The target was the damage-inducible protein DinB from Spirochaetia, or possibly one domain of it. Its site was a mostly helical surface, with hydrophobic side chains lying beside a polar, histidine-rich stretch.

Target sequence: MTESLLDYDTWAYNRVKDHTIQLNEEQFNRDLGDGIGSIKEKLKHLNWAEEIWARRIQGEDPGSDVPVADSSEPGSFFEFWDSSRSKNFARLRSELQAEPGRIVRYQNTRGDRFEQPLWQIALHVVNHGTFHRGQLSSMHRRLTGNPMPLDMILYHRS

Starting minibinder, 65 residues: SMTPEEQRKRRIFEAARQALSDAGLKFVEKGILSEDEAEEAIDRGMDFVTEALGKDFLIKLLLAS

The two are predicted to dock like this:
């Protein structure tokens, strides 16, 4: 029953997917106002962040123009993201198993240089996902009246 | 599997992570922090938690089995 943080992150991704594919296209693309944006825009940000980090851990210097899901139809949107995410997270898990302390050197969009061990990057990726999925749950409630149930199964182990 | 002490560390980690994320969400919703500021604050808060619980435990938690 115990799930790793990486397994929880994938579970939460799939939970968001399962709820999001039930939205019609208008809901998926609706700008919720007040600078919140749409479900699609928030999900694109998550896909983008995952791609950026996947490239950084491979020693690449990605520009901002990485391939991400962009379909206005939720099912097609997730078909693209499922594929890239599966590859990126399989690699991350494998590299963590082999050398979690490996120092990753990268630059941010302003050109600032950073060095971090891989395990810290993995923790950041998981925490970043959890934060934005909390936003997605709130946005889903605004669209449908119900939050996404992203409860912390990891807190209630048996 | 995890020892009772490791299980306690896990509960502390998960509770702290959720609390920081929830606080970040609240502050962004109220316009107190930008998303970037909330992400930075969550990362800095988690640095304190990570230091207290230890690197080896967190690597185990990331990969767990």

At the start, binder helix 1 ran from target Leu5 to Ser138, helix 2 faced target Phe131 and the nearby histidines, and helix 3 covered target Leu5, Leu96 and Trp119. A script chose the substitutions, making each candidate from the best design so far. All structures and binding effects here were computed, and only experiments could confirm them.

## Candidate 1

When Glu39 to Tyr, Leu61 to Ile and Leu63 to Ile were introduced, the predicted verdict for binding was no change. Tyr39 traded a hydrogen bond with target His132 for bonds to His124 and the backbone of His128, perhaps an even exchange. Both isoleucines kept the leucines' contacts. None of the substitutions was carried forward.

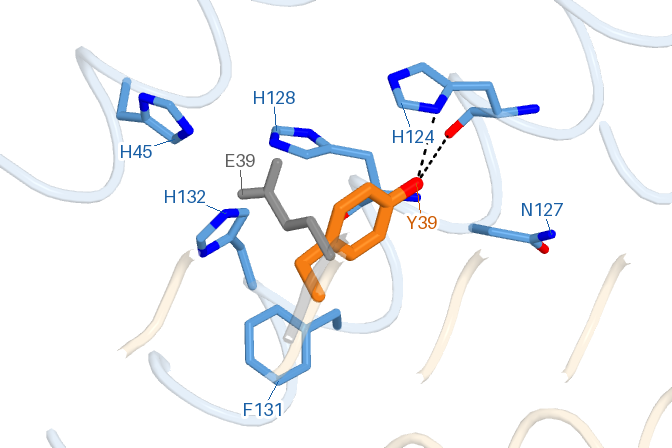
Glu39 to Tyr is shown near target His124, His128, Phe131 and His132, with the old side chain gray, the new one orange and target residues blue. In every panel, a dashed line is a polar contact in that particular model; the text goes by what most predictions agree on, which may be fewer bonds.

## Candidate 2

The short version for Glu14 to Lys, Glu29 to Arg and Leu62 to Ile: far worse predicted binding. Glu29 had hydrogen-bonded to target Ser138, and Leu62 had nestled among target Leu5, Trp119 and Ala122. The variant could not be placed reliably, so contacts could not separate the charge reversals from the altered branching. It was discarded.

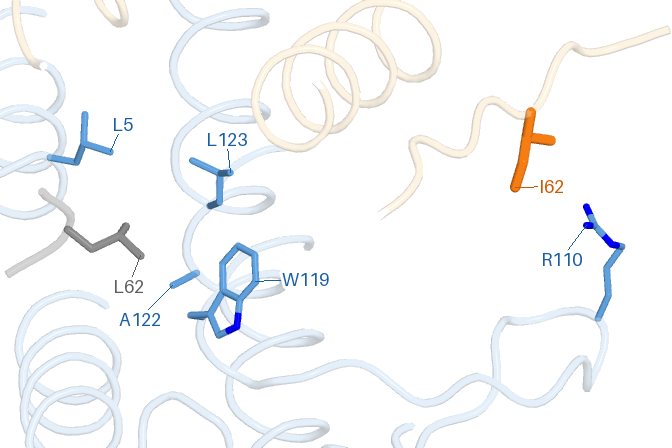
Leu62 to Ile is laid onto the earlier design's pose, beside target Leu5, Trp119 and Ala122.

## Candidate 3

Computationally, the binder carrying Gln18 to Asn, Glu35 to Gln and Ala64 to Val bound comparably to the best design so far. Neutral Gln35 lost the salt bridge to target Lys42 but still hydrogen-bonded to target Gln135, suggesting that the charge was dispensable in this combination. The candidate was not kept.

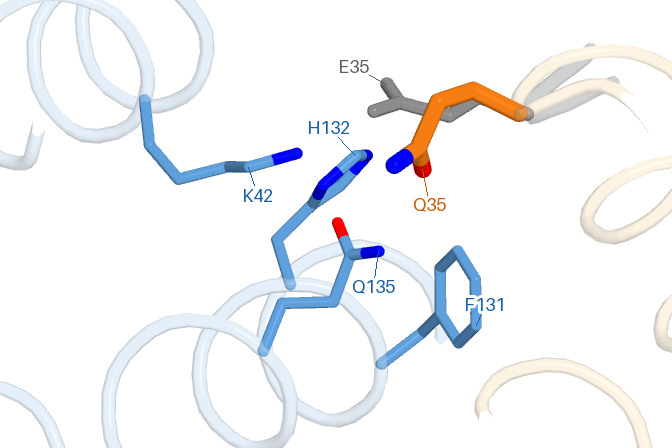
Glu35 to Gln is shown with target Lys42 and Gln135.

## Candidate 4

In the Leu58 to Met variant, predicted recognition of the target was better. Leucine at this helix 3 position had made no steady contact, whereas methionine reached target Trp119 and Leu123, probably because its longer, flexible chain could extend to that hydrophobic patch. Elsewhere, binder Glu39 gained hydrogen bonds to target His45 and His128, while binder Glu29 lost its bond to Ser138. Met58 was carried forward.

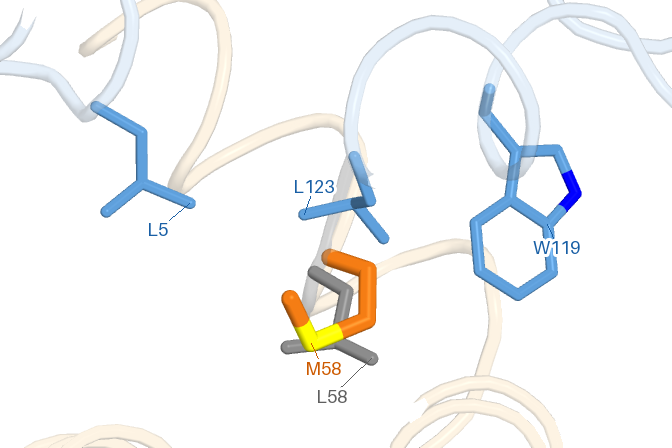
Leu58 to Met is shown with target Leu5, Trp119 and Leu123.

## Candidate 5

With Glu39 to Gln, the binder was predicted to hold the target less firmly. Glutamine still lay against target His128 and Phe131, but the hydrogen bonds to His45, His128 and His132 vanished. Since the side chains are similar in size, these histidines apparently preferred a carboxylate to an amide. Glu39 stayed.

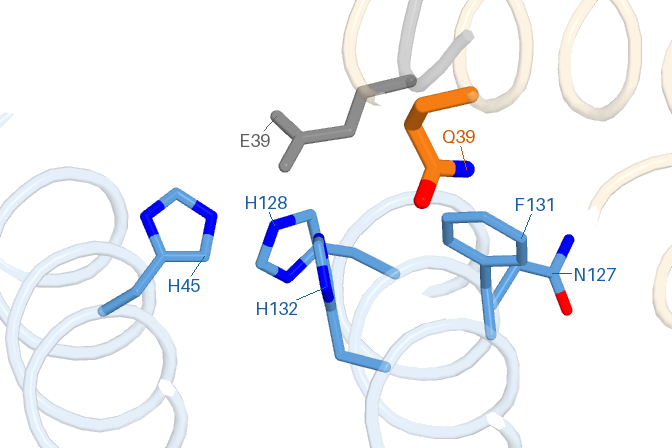
Glu39 to Gln is shown among target His45, His128, Phe131 and His132.

## Candidate 6

The computed outcome of Leu63 to His was a loss of binding. Histidine still met target Leu96 and Gln97, although neighboring binder Ala64 lost contact with target Ser4. A polar ring probably suited this end of helix 3 less well than an aliphatic chain. Leu63 was retained.

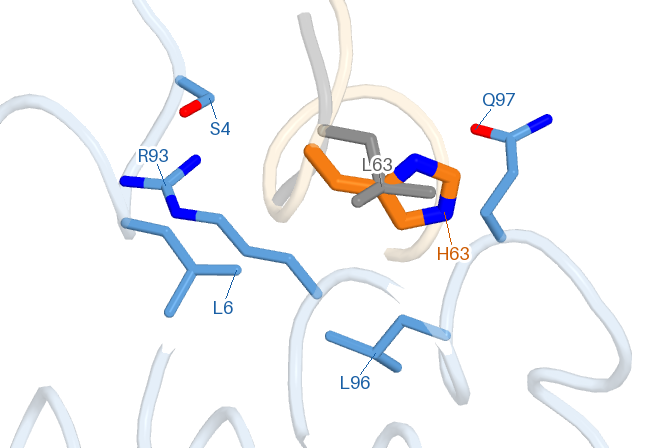
Leu63 to His is shown beside target Ser4, Leu96 and Gln97.

## Candidate 7

When Asp43 to Thr, Lys55 to Met and Leu63 to Tyr were introduced, the predicted verdict was severe impairment. Each position kept its target partners: His124, Trp119, and Leu96 with Gln97, respectively. The contacts therefore did not explain the drop, though another ring at position 63 was a plausible contributor. The set was rejected.

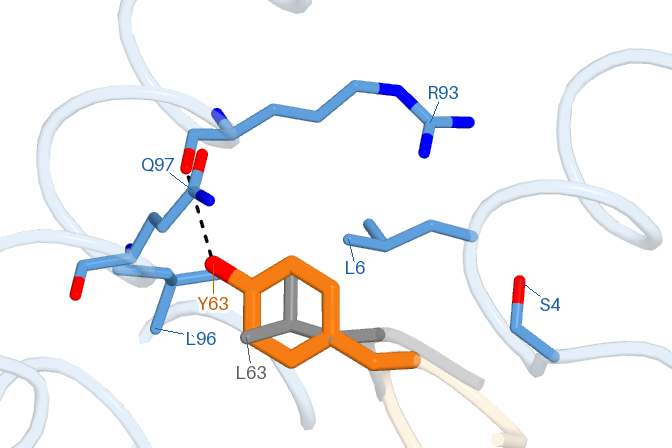
Leu63 to Tyr is shown beside target Arg93, Leu96 and Gln97.

## Candidate 8

The short version for Phe13 to Trp, Arg17 to Phe and Leu63 to Val: no expected change in binding. Trp13 additionally reached target Asn127 and Met152, Phe17 preserved arginine's contacts, and the Val63 backbone hydrogen-bonded to target Arg93. Binder Glu39 lost its bonds to target His45 and His128, possibly offsetting those gains. Nothing was adopted.

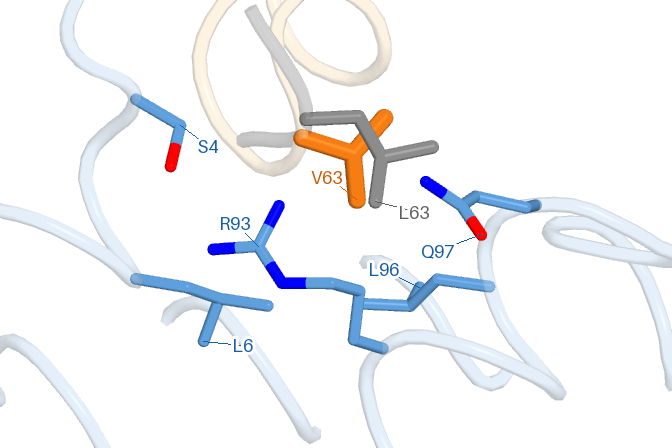
Leu63 to Val is shown with target Arg93, Leu96 and Gln97.

## Candidate 9

Computationally, the binder carrying Arg17 to His bound about as well as the best design so far. Histidine stayed against target Asn127 and Thr130 and added a hydrogen bond to Asn127, but binder Glu39 and Asp43 lost contacts with the target histidines. Arg17 remained.

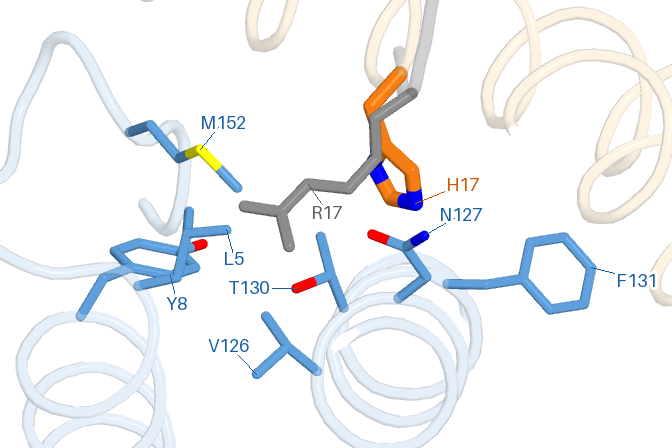
Arg17 to His is shown near target Asn127 and Thr130.

## Candidate 10

In the variant with Met2 to Phe, Asp43 to Thr and Lys55 to Met, predicted recognition was poorer. Phe2 found no steady partner, Thr43 only grazed target His124, and Met55 remained on target Trp119. Sharing the latter two substitutions with candidate 7 cast suspicion on that pair without isolating either. The variant was dropped.

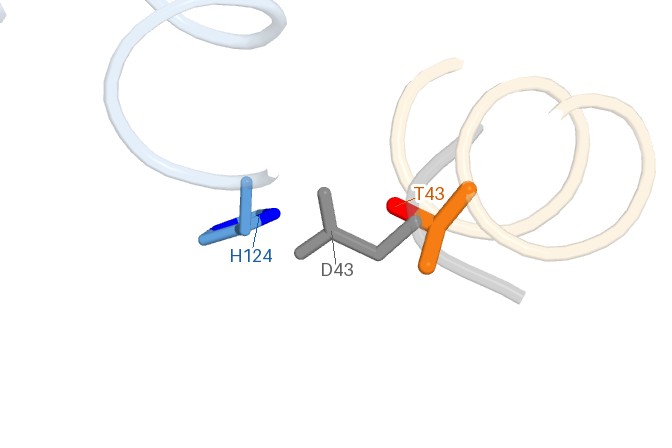
Asp43 to Thr is shown opposite target His124.

## Candidate 11

With Ile42 to His, the modelled binder held the target just as firmly. This helix 2 position kept target Phe131 and added Asn127, while binder Arg17 let go of Asn127 and binder Glu39 lost some histidine contacts. The interface seemed merely rearranged, and Ile42 stayed.

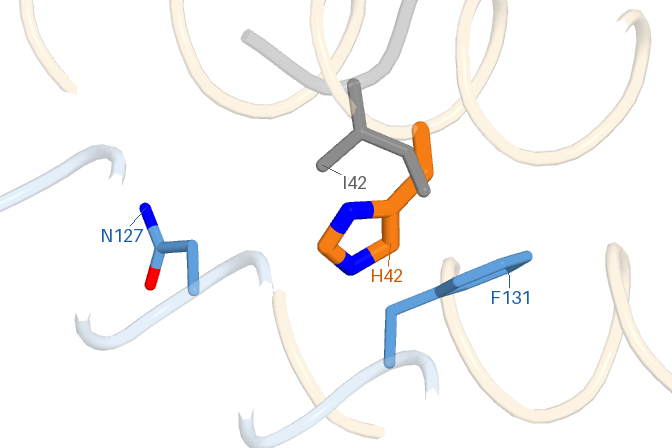
Ile42 to His is shown with target Asn127 and Phe131.

## Candidate 12

The predicted outcome of Arg17 to Trp was no real change in binding. The large indole spread onto target Leu5, Tyr8, Val126 and Met152 and hydrogen-bonded to Asn127. Yet binder Glu39 again lost bonds to target His45 and His128, suggesting that a local gain can carry a cost elsewhere. Trp17 was not kept.

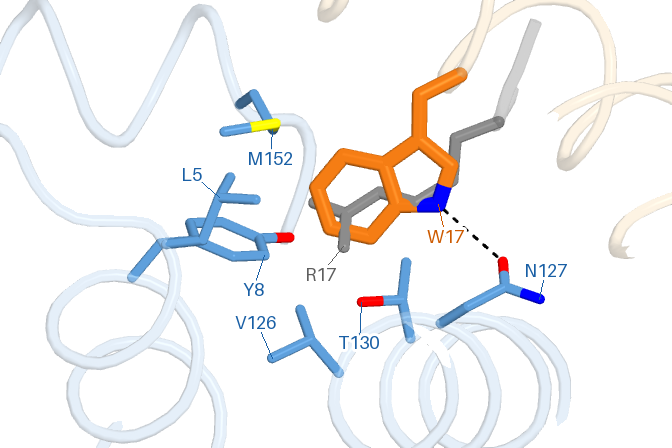
Arg17 to Trp is shown among target Tyr8, Asn127, Thr130 and Met152.

## Candidate 13

When Phe13 to Tyr, Leu25 to Glu and Asp47 to Gln were introduced, the computed verdict was impairment. Tyr13 gained a hydrogen bond to target Asn127. However, Glu25 touched target Gly134 in place of Phe131 and Gln135, and Gln47 lost aspartate's bonds to target Gln116 and His124. Either the charge near a hydrophobic ring or the missing bonds could have mattered. All were discarded.

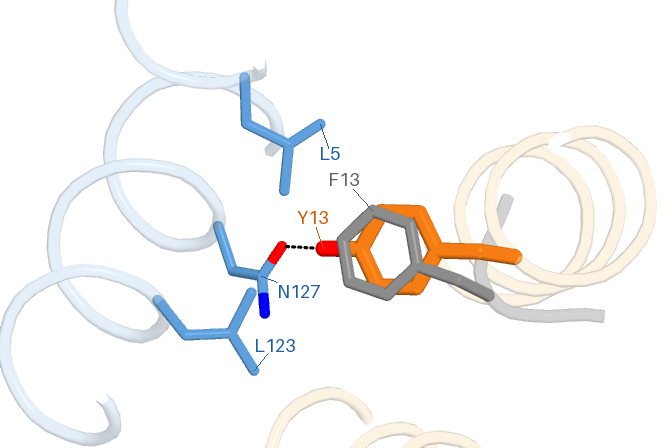
Phe13 to Tyr is shown with target Leu5, Leu123 and Asn127.

## Candidate 14

The short version for Met2 to Leu, Gln18 to Phe and Glu35 to Asp: better predicted binding. Gln18 had lacked a steady partner, but phenylalanine reached from helix 1 to target Tyr8, Thr130 and Met152. The shorter Asp35 kept its links to target Lys42 and Gln135 and also met His132, while Leu2 made no steady contact. All three were carried forward, with credit unresolved by this candidate alone.

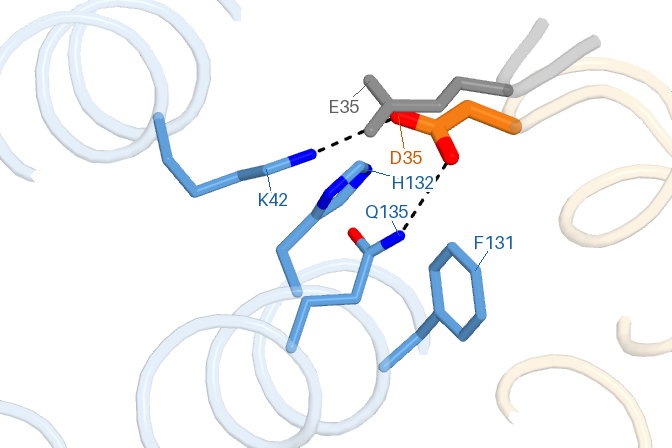
Glu35 to Asp is shown with target Lys42, His132 and Gln135.

## Candidate 15

Computationally, the binder carrying Ala38 to Tyr, Leu63 to Lys and Ala64 to Phe bound far less favorably than the best design so far. Tyr38 stayed on target Phe131, and Phe64 leaned on target Glu3 and Ser4. Lys63 exchanged leucine's packing for a hydrogen bond to the backbone of target Leu96, and binder Phe18 lost its whole patch. Lost hydrophobic contact was a plausible cause, and the set was rejected.

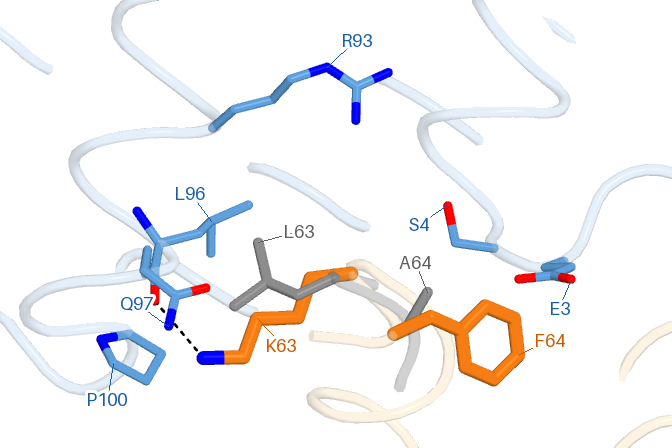
Leu63 to Lys and Ala64 to Phe are shown near target Glu3, Ser4, Leu96 and Gln97.

## Candidate 16

In the Phe18 to Gln variant, predicted recognition was poorer. Glutamine gave up target Tyr8, Thr130 and Met152 and merely brushed Asp151. This reversion isolated position 18, supporting the inference that a ring on this largely nonpolar patch had contributed to candidate 14's gain. Phe18 stayed.

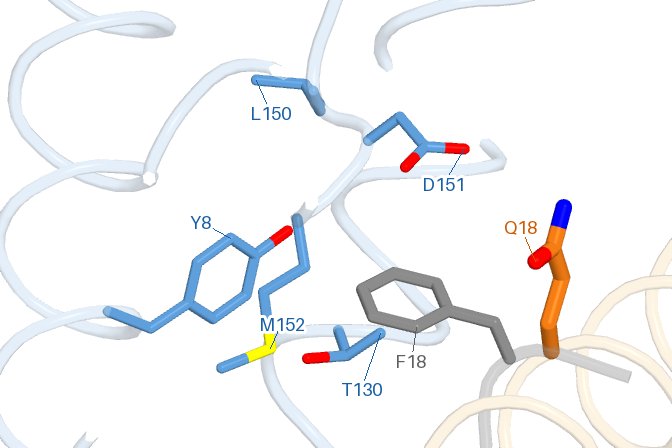
Phe18 to Gln is shown with target Tyr8, Thr130, Asp151 and Met152.

## Candidate 17

With Asp22 to Ala, Leu25 to Val and Met46 to Leu, the binder was predicted to hold the target more firmly. Val25 kept target Gly134 and Gln135 and added Phe131. Ala22 had no steady contact, and Leu46 only skimmed target Asn127. Farther away, binder Leu62 gained a backbone hydrogen bond with target Leu6. A closer fit by valine or alanine's preference for helices may have helped, but neither was isolated. All three were carried forward.

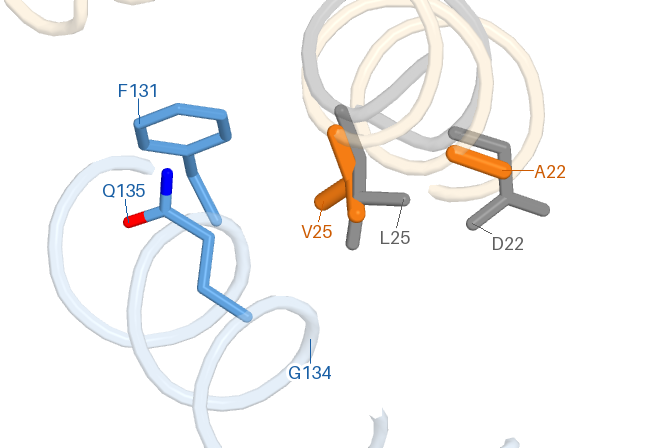
Leu25 to Val and Asp22 to Ala are shown with target Phe131, Gly134 and Gln135.

## Candidate 18

The computed outcome of Lys55 to Pro was no real change in binding. Proline rested on target Trp119 as lysine had, suggesting that this helix 3 contact needed no positive charge. Lys55 was retained.

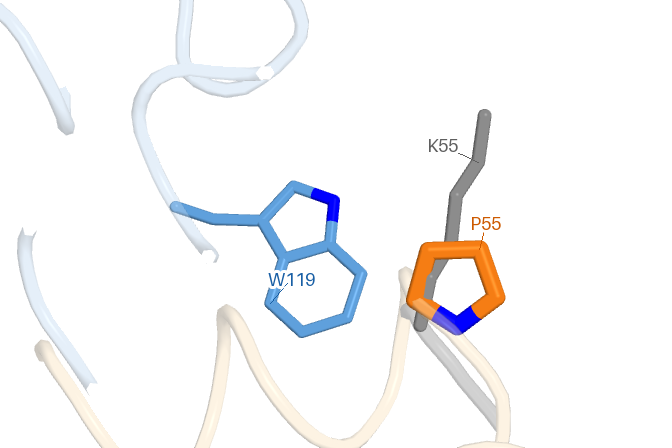
Lys55 to Pro is shown beside target Trp119.

## What the predictions favored

Candidate 17 was the best design overall, with far better predicted binding than the start. Its new residues were Leu2, Phe18, Ala22, Val25, Asp35, Leu46 and Met58.

Final sequence: SLTPEEQRKRRIFEAARFALSAAGVKFVEKGILSDDEAEEAIDRGLDFVTEALGKDFMIKLLLAS

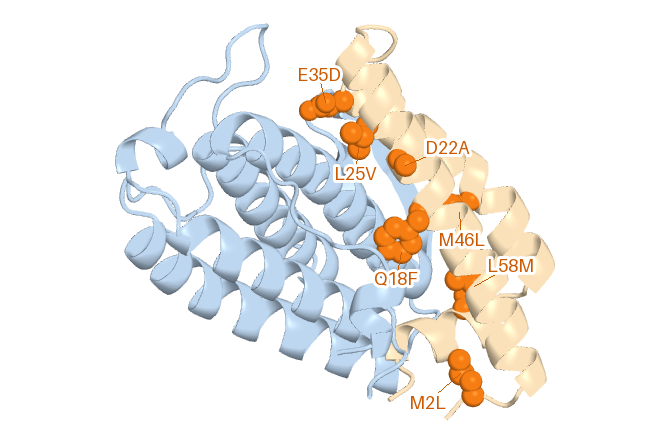
The final complex is shown with the target pale blue, the binder pale orange and side chains that differ from the start as orange spheres.

The predictions favored extending hydrophobic coverage from idle binder positions. The clearest cases were methionine at 58, against target Trp119 and Leu123, and phenylalanine at 18, against target Tyr8, Thr130 and Met152. Nonpolar binder residues at 25, 38 and 42 surrounded target Phe131, although 42 tolerated histidine, while binder Phe13, Leu61 and Leu62 covered target Leu5.

Among the binder's polar positions, the predictions favored glutamate over glutamine at 39, facing the target histidines, and accepted Asp, Glu or Gln at 35 as a partner for target Gln135. Binder position 17 tolerated several rings without benefit, and position 63 fared best with leucine, isoleucine or valine. The predictions argued against polar rings or lysine at 63, glutamate at 25, threonine at 43 paired with methionine at 55, and charge reversals at 14 and 29, although of these only histidine at 63 was tested alone.